# Substitutions in a nanobody designed against a YgjP-like metallopeptidase domain

The target is a YgjP-like metallopeptidase domain-containing protein from the PVC group.

Target sequence: MDSLEPQVGVGHRDGDVVYFLGRACRLSVTHSVWKRVRLEADVLHVSLAHDTDSQRVRRLVDEWFVRQAREALPHCFAEAVARHGWRLRHARVPLVLRAPGQPCGLRLTVRPMRSRWGSCSMDGHVTLSAELVRLPQRLVEYVAVHELCHLVHHNHSAAFYFQVATCLPDWRQRRAELRAVAHSQARDKT

Starting nanobody sequence, numbered consecutively rather than by an antibody scheme: QVQLQESGGGLVQAGGSLRLSCAASGGTLNFKEMGWFRQAPGKEREFVAASSRNGIFIYYADSVRGRFTISRDNAKNTVYLEMNSLKPEDTAVYYCAANSYVPVNPSDPSQYEFWGQGTQVTVSS

All structures and effects on binding described here are computational predictions, not laboratory measurements.

## Step 1: serine in place of Asn54

With serine in place of Asn54 in the binder's CDR2, the predicted outlook for binding is positive. The asparagine only grazes target Phe20, Gln68 and Glu71, whereas serine hydrogen-bonds to Glu71, partly through backbone atoms. A short polar side chain seems to suit this spot, even though binder Lys32 loses its salt bridge to the same glutamate. The variant becomes the template, the best design so far, on which the next substitution is made.

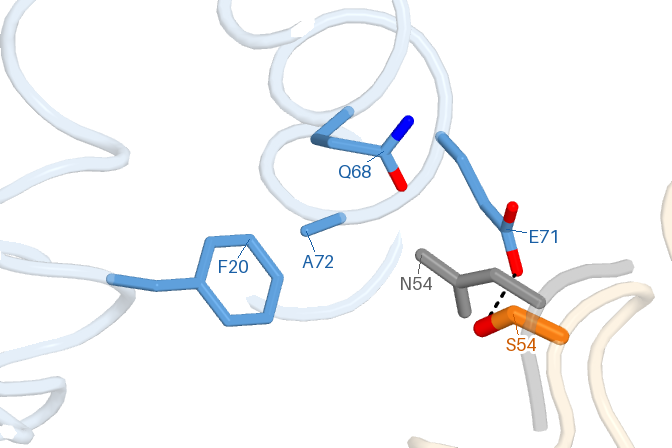
Serine (orange) in place of binder Asn54 (gray), with target Phe20, Gln68, Glu71 and Ala72 in blue. Dashes in these pictures mark polar contacts in a single prediction; only those that persist from model to model count as bonds in the text.

## Step 2: tyrosine in place of Asn105

The variant with tyrosine in place of Asn105, in CDR3, has a higher predicted affinity. The asparagine has no lasting contact with the target, but tyrosine lies against Ala82 on a target helix, and binder Val102 gains a contact with target Leu97. The ring probably extends the nonpolar surface that CDR3 covers. Tyr105 joins Ser54 in the template.

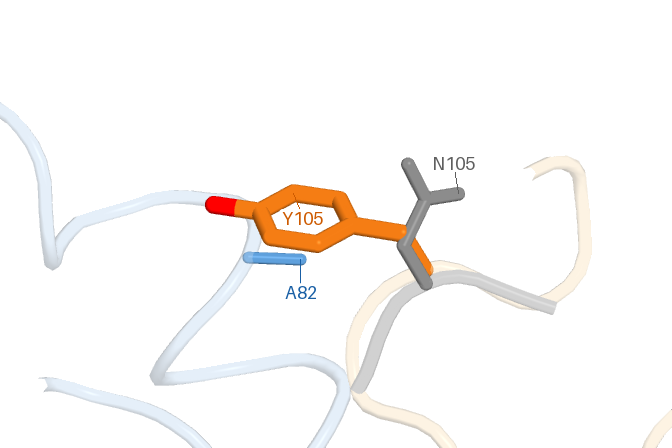
Tyrosine in place of binder Asn105, with target Ala82.

## Step 3: leucine in place of Phe57

According to the model, leucine in place of Phe57 in CDR2 moves binding sharply downward relative to the template. The phenylalanine rests on a helical face formed by target Ala72, His75, Cys76 and Glu79; with leucine, the nanobody can no longer be placed reliably. Both residues are hydrophobic, which suggests that the breadth and flatness of the ring matter. Phe57 stays.

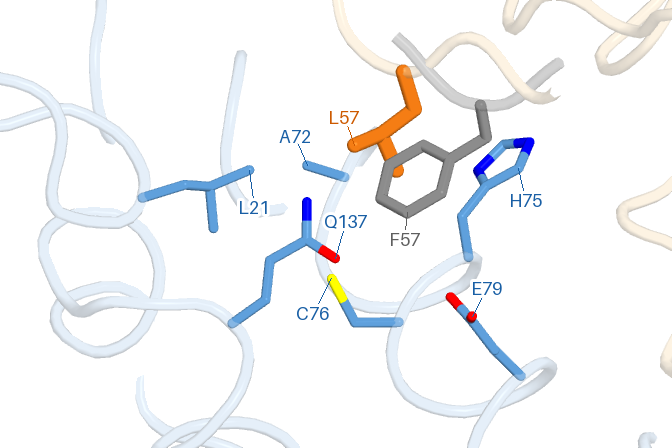
Leucine in place of binder Phe57, with target Ala72, His75, Cys76 and Glu79.

## Step 4: aspartate in place of Ser100

Aspartate in place of the binder's Ser100, in CDR3, is predicted to hurt binding. The serine brushes the target's Pro100, while aspartate finds no stable partner, and binder Val102 parts from target Leu97. A larger, charged side chain may unsettle CDR3 beside this largely nonpolar target loop. The template keeps its serine.

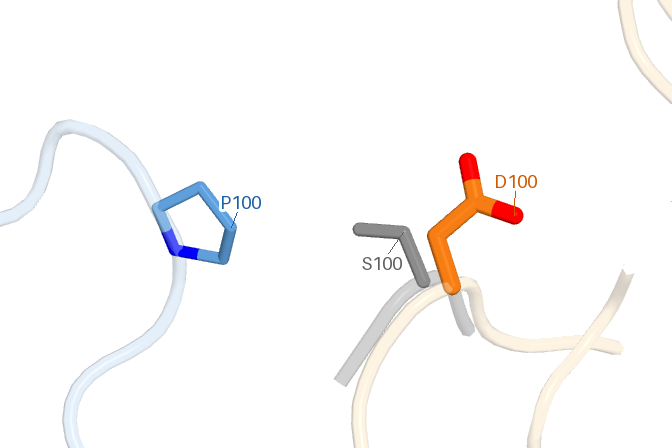
Aspartate in place of binder Ser100, with target Pro100.

## Step 5: tryptophan in place of Tyr59

For tryptophan in place of Tyr59 in CDR2, the computed outlook is negative. The tyrosine both touches and hydrogen-bonds to target Glu79, whereas tryptophan leans on target His75 instead. Binder Phe57 also loses Glu79, although binder Ile56 gains a contact with target Glu71. The new packing apparently cannot replace a hydroxyl positioned to meet a carboxylate, and Tyr59 is retained.

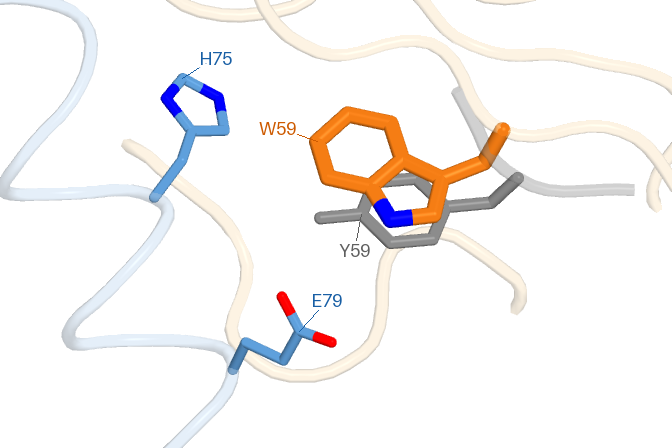
Tryptophan in place of binder Tyr59, with target His75 and Glu79.

## Step 6: alanine in place of Val104

Predicted affinity decreases with alanine in place of Val104 in CDR3. The valine bridges target Val81 and Ala82 on the helix and Val96 and Leu97 in a loop. Alanine reaches only Leu97, with which binder Val102 now loses contact. Removing the branches probably leaves this hydrophobic patch underfilled, and the template keeps Val104.

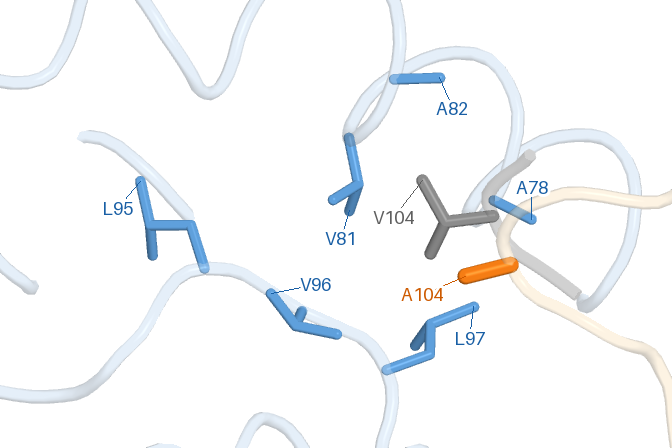
Alanine in place of binder Val104, with target Val81, Ala82, Val96 and Leu97.

## Step 7: glutamine in place of Val102

In the model, glutamine in place of Val102 in CDR3 sends binding far below that of the template. The valine nestles against target Pro74, His75 and Leu97, but the glutamine variant yields no dependable arrangement of the complex. A longer side chain ending in an amide may fit poorly into this mostly nonpolar space. Val102 remains.

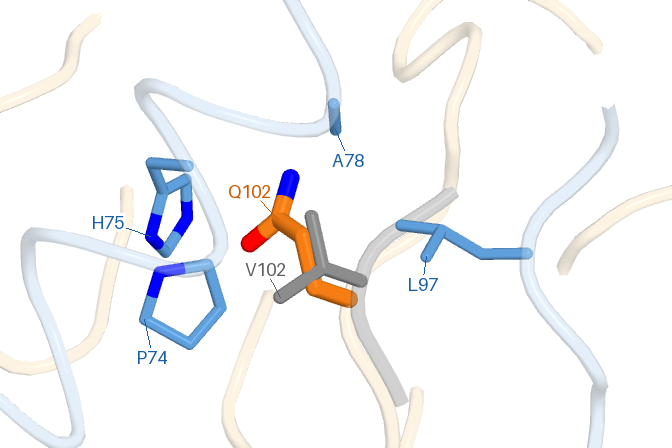
Glutamine in place of binder Val102, with target Pro74, His75, Ala78 and Leu97.

## Step 8: tyrosine in place of Phe57

Tyrosine in place of Phe57 in CDR2 is expected to hurt binding. The ring still meets target Ala72 and His75 but gives up Cys76 and Glu79. Binder Tyr59 gains target His75, and binder Tyr101 shifts from target Pro100 toward Leu97 and Arg98. Meanwhile binder Ile56 and Val102 lose target Phe20 and Leu97, respectively.

The added hydroxyl seems to displace the ring and disturb the wider interface. The predicted penalty is milder than with leucine, consistent with a preference for an aromatic ring, but Phe57 is kept.

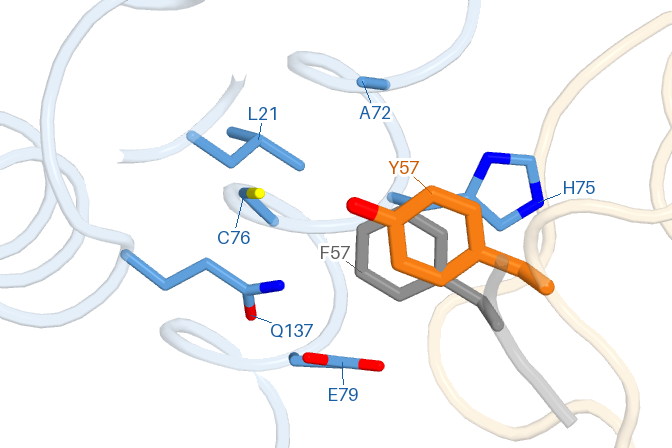
Tyrosine in place of binder Phe57, with target Ala72, His75, Cys76 and Glu79.

## Step 9: glycine in place of Tyr101

The predicted outlook with glycine in place of Tyr101 in CDR3 is unfavorable. The tyrosine covers Ala99 and Pro100 in the target loop, and glycine has no side chain to do so. Binder Arg53 and Ser54 also lose hydrogen bonding to target Glu71, so the ring may help steady the nanobody as a whole. The substitution is discarded.

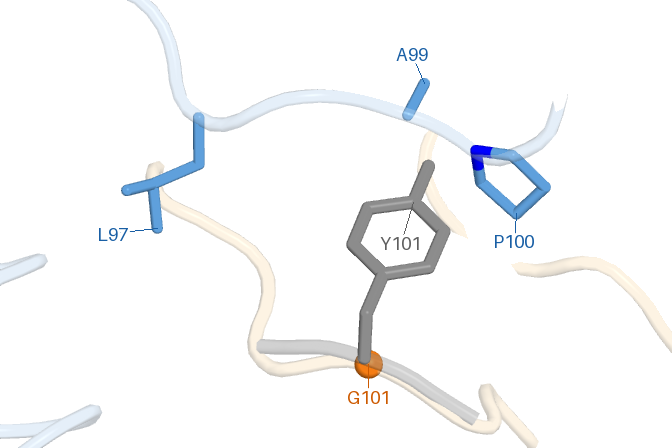
Glycine in place of binder Tyr101, with target Leu97, Ala99 and Pro100.

## Step 10: isoleucine in place of Tyr105

The variant with isoleucine in place of Tyr105 in CDR3 has a lower computed affinity. Isoleucine does not maintain the tyrosine's contact with target Ala82, and binder Val102 loses target Leu97, undoing the gains of step 2. Since neither asparagine nor isoleucine engages the target here, the ring's reach probably counts for more than hydrophobicity alone. Tyr105 stays.

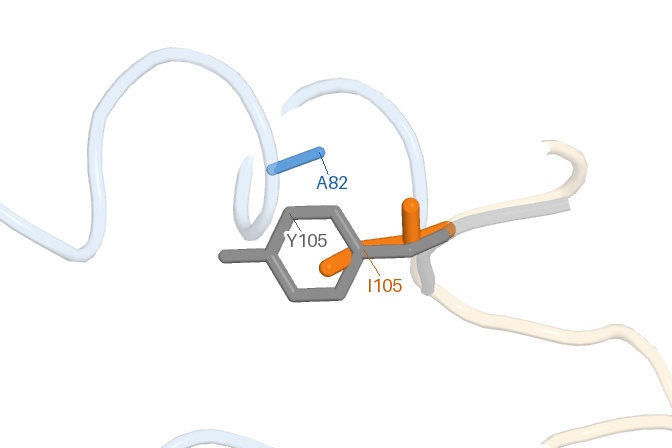
Isoleucine in place of binder Tyr105, with target Ala82.

## Step 11: histidine in place of Ser52

With histidine in place of Ser52 in CDR2, modelled binding moves steeply downward from the template. The serine sits against target His75, and with histidine the model finds no trustworthy binding orientation. An imidazole ring is plausibly too bulky this close to the target helix. The serine is retained.

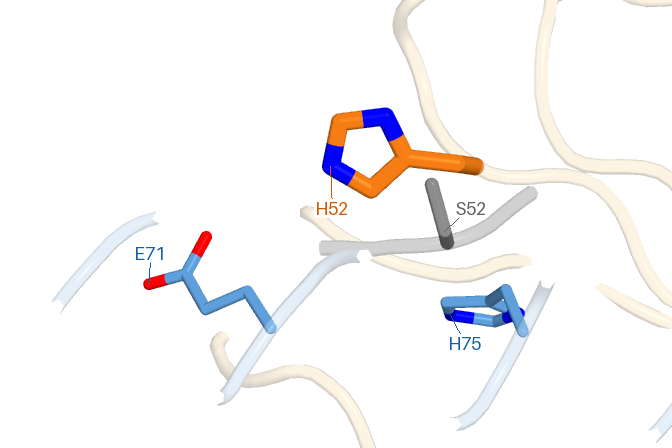
Histidine in place of binder Ser52, with target Glu71 and His75.

## Step 12: tyrosine in place of Val102

Tyrosine in place of Val102 in CDR3 is predicted to hurt binding severely. The valine's fit against target Pro74, His75 and Leu97 gives way to a complex too uncertain to interpret. Tyrosine and glutamine are both longer than valine and both carry a polar group, so the site appears to need something compact and nonpolar. The template is unchanged.

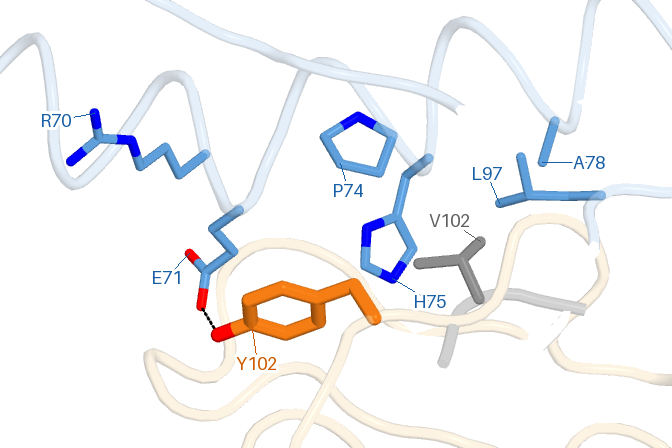
Tyrosine in place of binder Val102, with target Pro74, His75, Ala78 and Leu97.

## Step 13: asparagine in place of Ser52

For asparagine in place of Ser52 in CDR2, the modelled outlook is negative. Asparagine preserves the contact with target His75 and adds a hydrogen bond to target Glu71, but binder Ser54 loses its backbone hydrogen bond to that glutamate. The predicted penalty grows from asparagine to histidine, suggesting that space is the constraint. Ser52 stays.

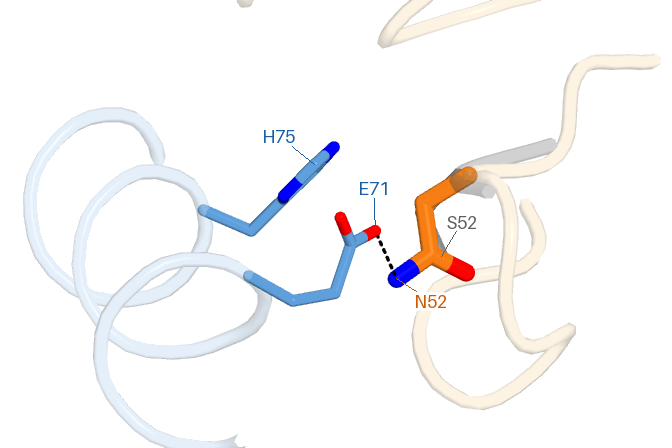
Asparagine in place of binder Ser52, with target Glu71 and His75.

## Step 14: tryptophan in place of Ser100

Expected affinity falls with tryptophan in place of the binder's Ser100 in CDR3. The serine's faint contact with target Pro100 disappears, and the large ring establishes none of its own. The contacts explain little here, but as aspartate also fares worse, a small side chain may best suit the shape of CDR3. The serine is kept.

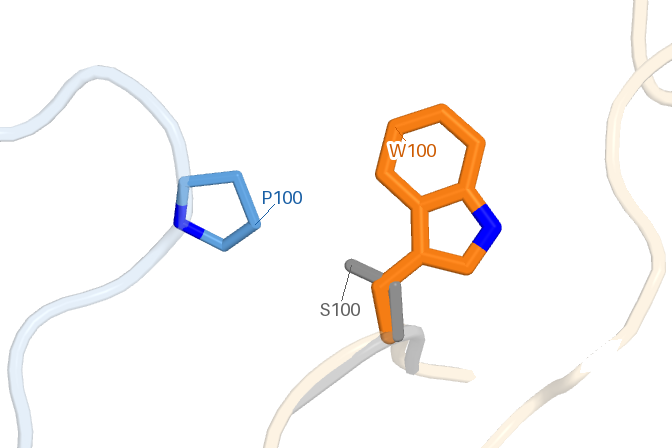
Tryptophan in place of binder Ser100, with target Pro100.

## Step 15: threonine in place of Pro103

According to the model, threonine in place of Pro103 in CDR3 moves binding strongly upward relative to the template. Both residues only skim target Ala78, so direct contact does not explain the gain. Elsewhere, binder Lys32 in CDR1 recovers its salt bridge to target Glu71, and binder Ile56 reaches target Leu21. Binder Glu33 trades its hydrogen bond with target His75 for packing, and Ser54 loses hydrogen bonding to Glu71.

Releasing proline's backbone constraint may let the binder's loops settle differently. Thr103 enters the template.

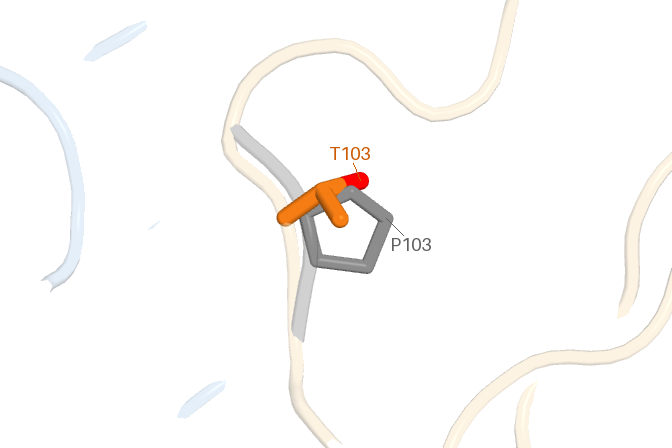
Threonine in place of binder Pro103, with no target residue near enough to be drawn.

## Step 16: isoleucine in place of Tyr101

Isoleucine in place of Tyr101 in CDR3 is predicted to weaken binding. It keeps the contact with target Ala99 but loses Pro100. Aromatic rings pack well against proline, and the results with both glycine and isoleucine suggest that a broad side chain is needed to span this loop. Tyr101 is retained.

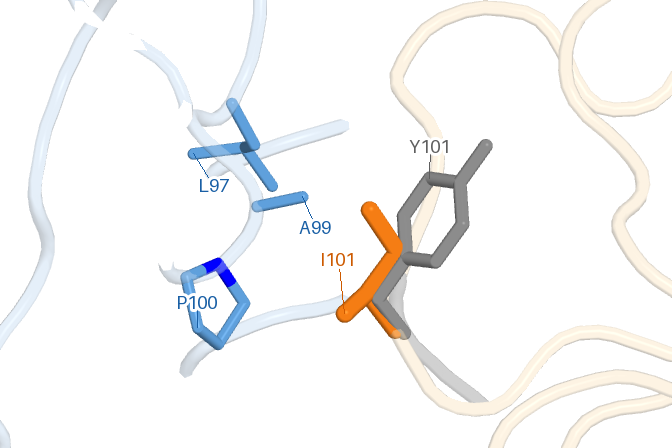
Isoleucine in place of binder Tyr101, with target Leu97, Ala99 and Pro100.

## The resulting design and the target's preferences

The best design overall carries serine in place of Asn54, threonine in place of Pro103 and tyrosine in place of Asn105. It is predicted to bind far better than the starting nanobody, and its interface is modelled with confidence.

Final sequence: QVQLQESGGGLVQAGGSLRLSCAASGGTLNFKEMGWFRQAPGKEREFVAASSRSGIFIYYADSVRGRFTISRDNAKNTVYLEMNSLKPEDTAVYYCAANSYVTVYPSDPSQYEFWGQGTQVTVSS

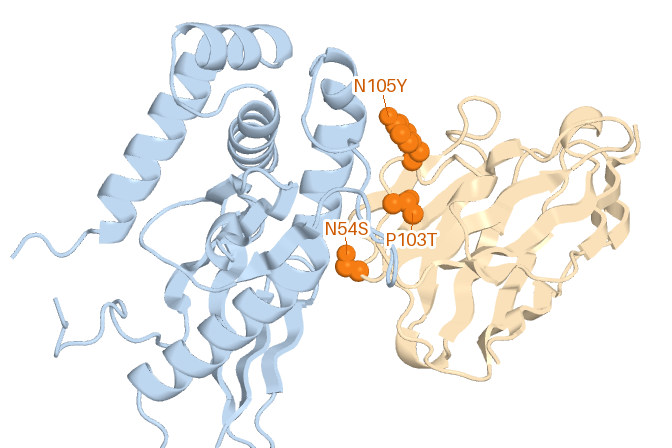
The whole final complex, with the target in pale blue, the binder in pale orange and the side chains that differ from the start as orange spheres.

Along the target helix bearing His75, the predictions favor a small serine at binder position 52, phenylalanine at 57 and a tyrosine at 59 that hydrogen-bonds to target Glu79. Target Glu71 takes a salt bridge from binder Lys32 and a backbone hydrogen bond from Arg53, while binder Glu33 meets target His75 and Ile56 covers target Phe20 and Leu21; these four binder positions are not varied here. Serine is preferred to asparagine at 54, although it is not among the main contacts of the final complex.

In CDR3, the predictions favor compact, branched valines at 102 and 104, filling the nonpolar surface between the target's helix and loop. Tyrosines at 101 and 105 reach target Pro100 and Ala82, respectively. Serine at 100 and threonine at 103 are favored despite little direct contact.

They weigh most heavily against bulk at binder position 52, longer side chains at 102 and loss of the ring at 57. They also disfavor adding a hydroxyl at 57, enlarging 59 or 100, trimming 104, and removing the rings at 101 or 105.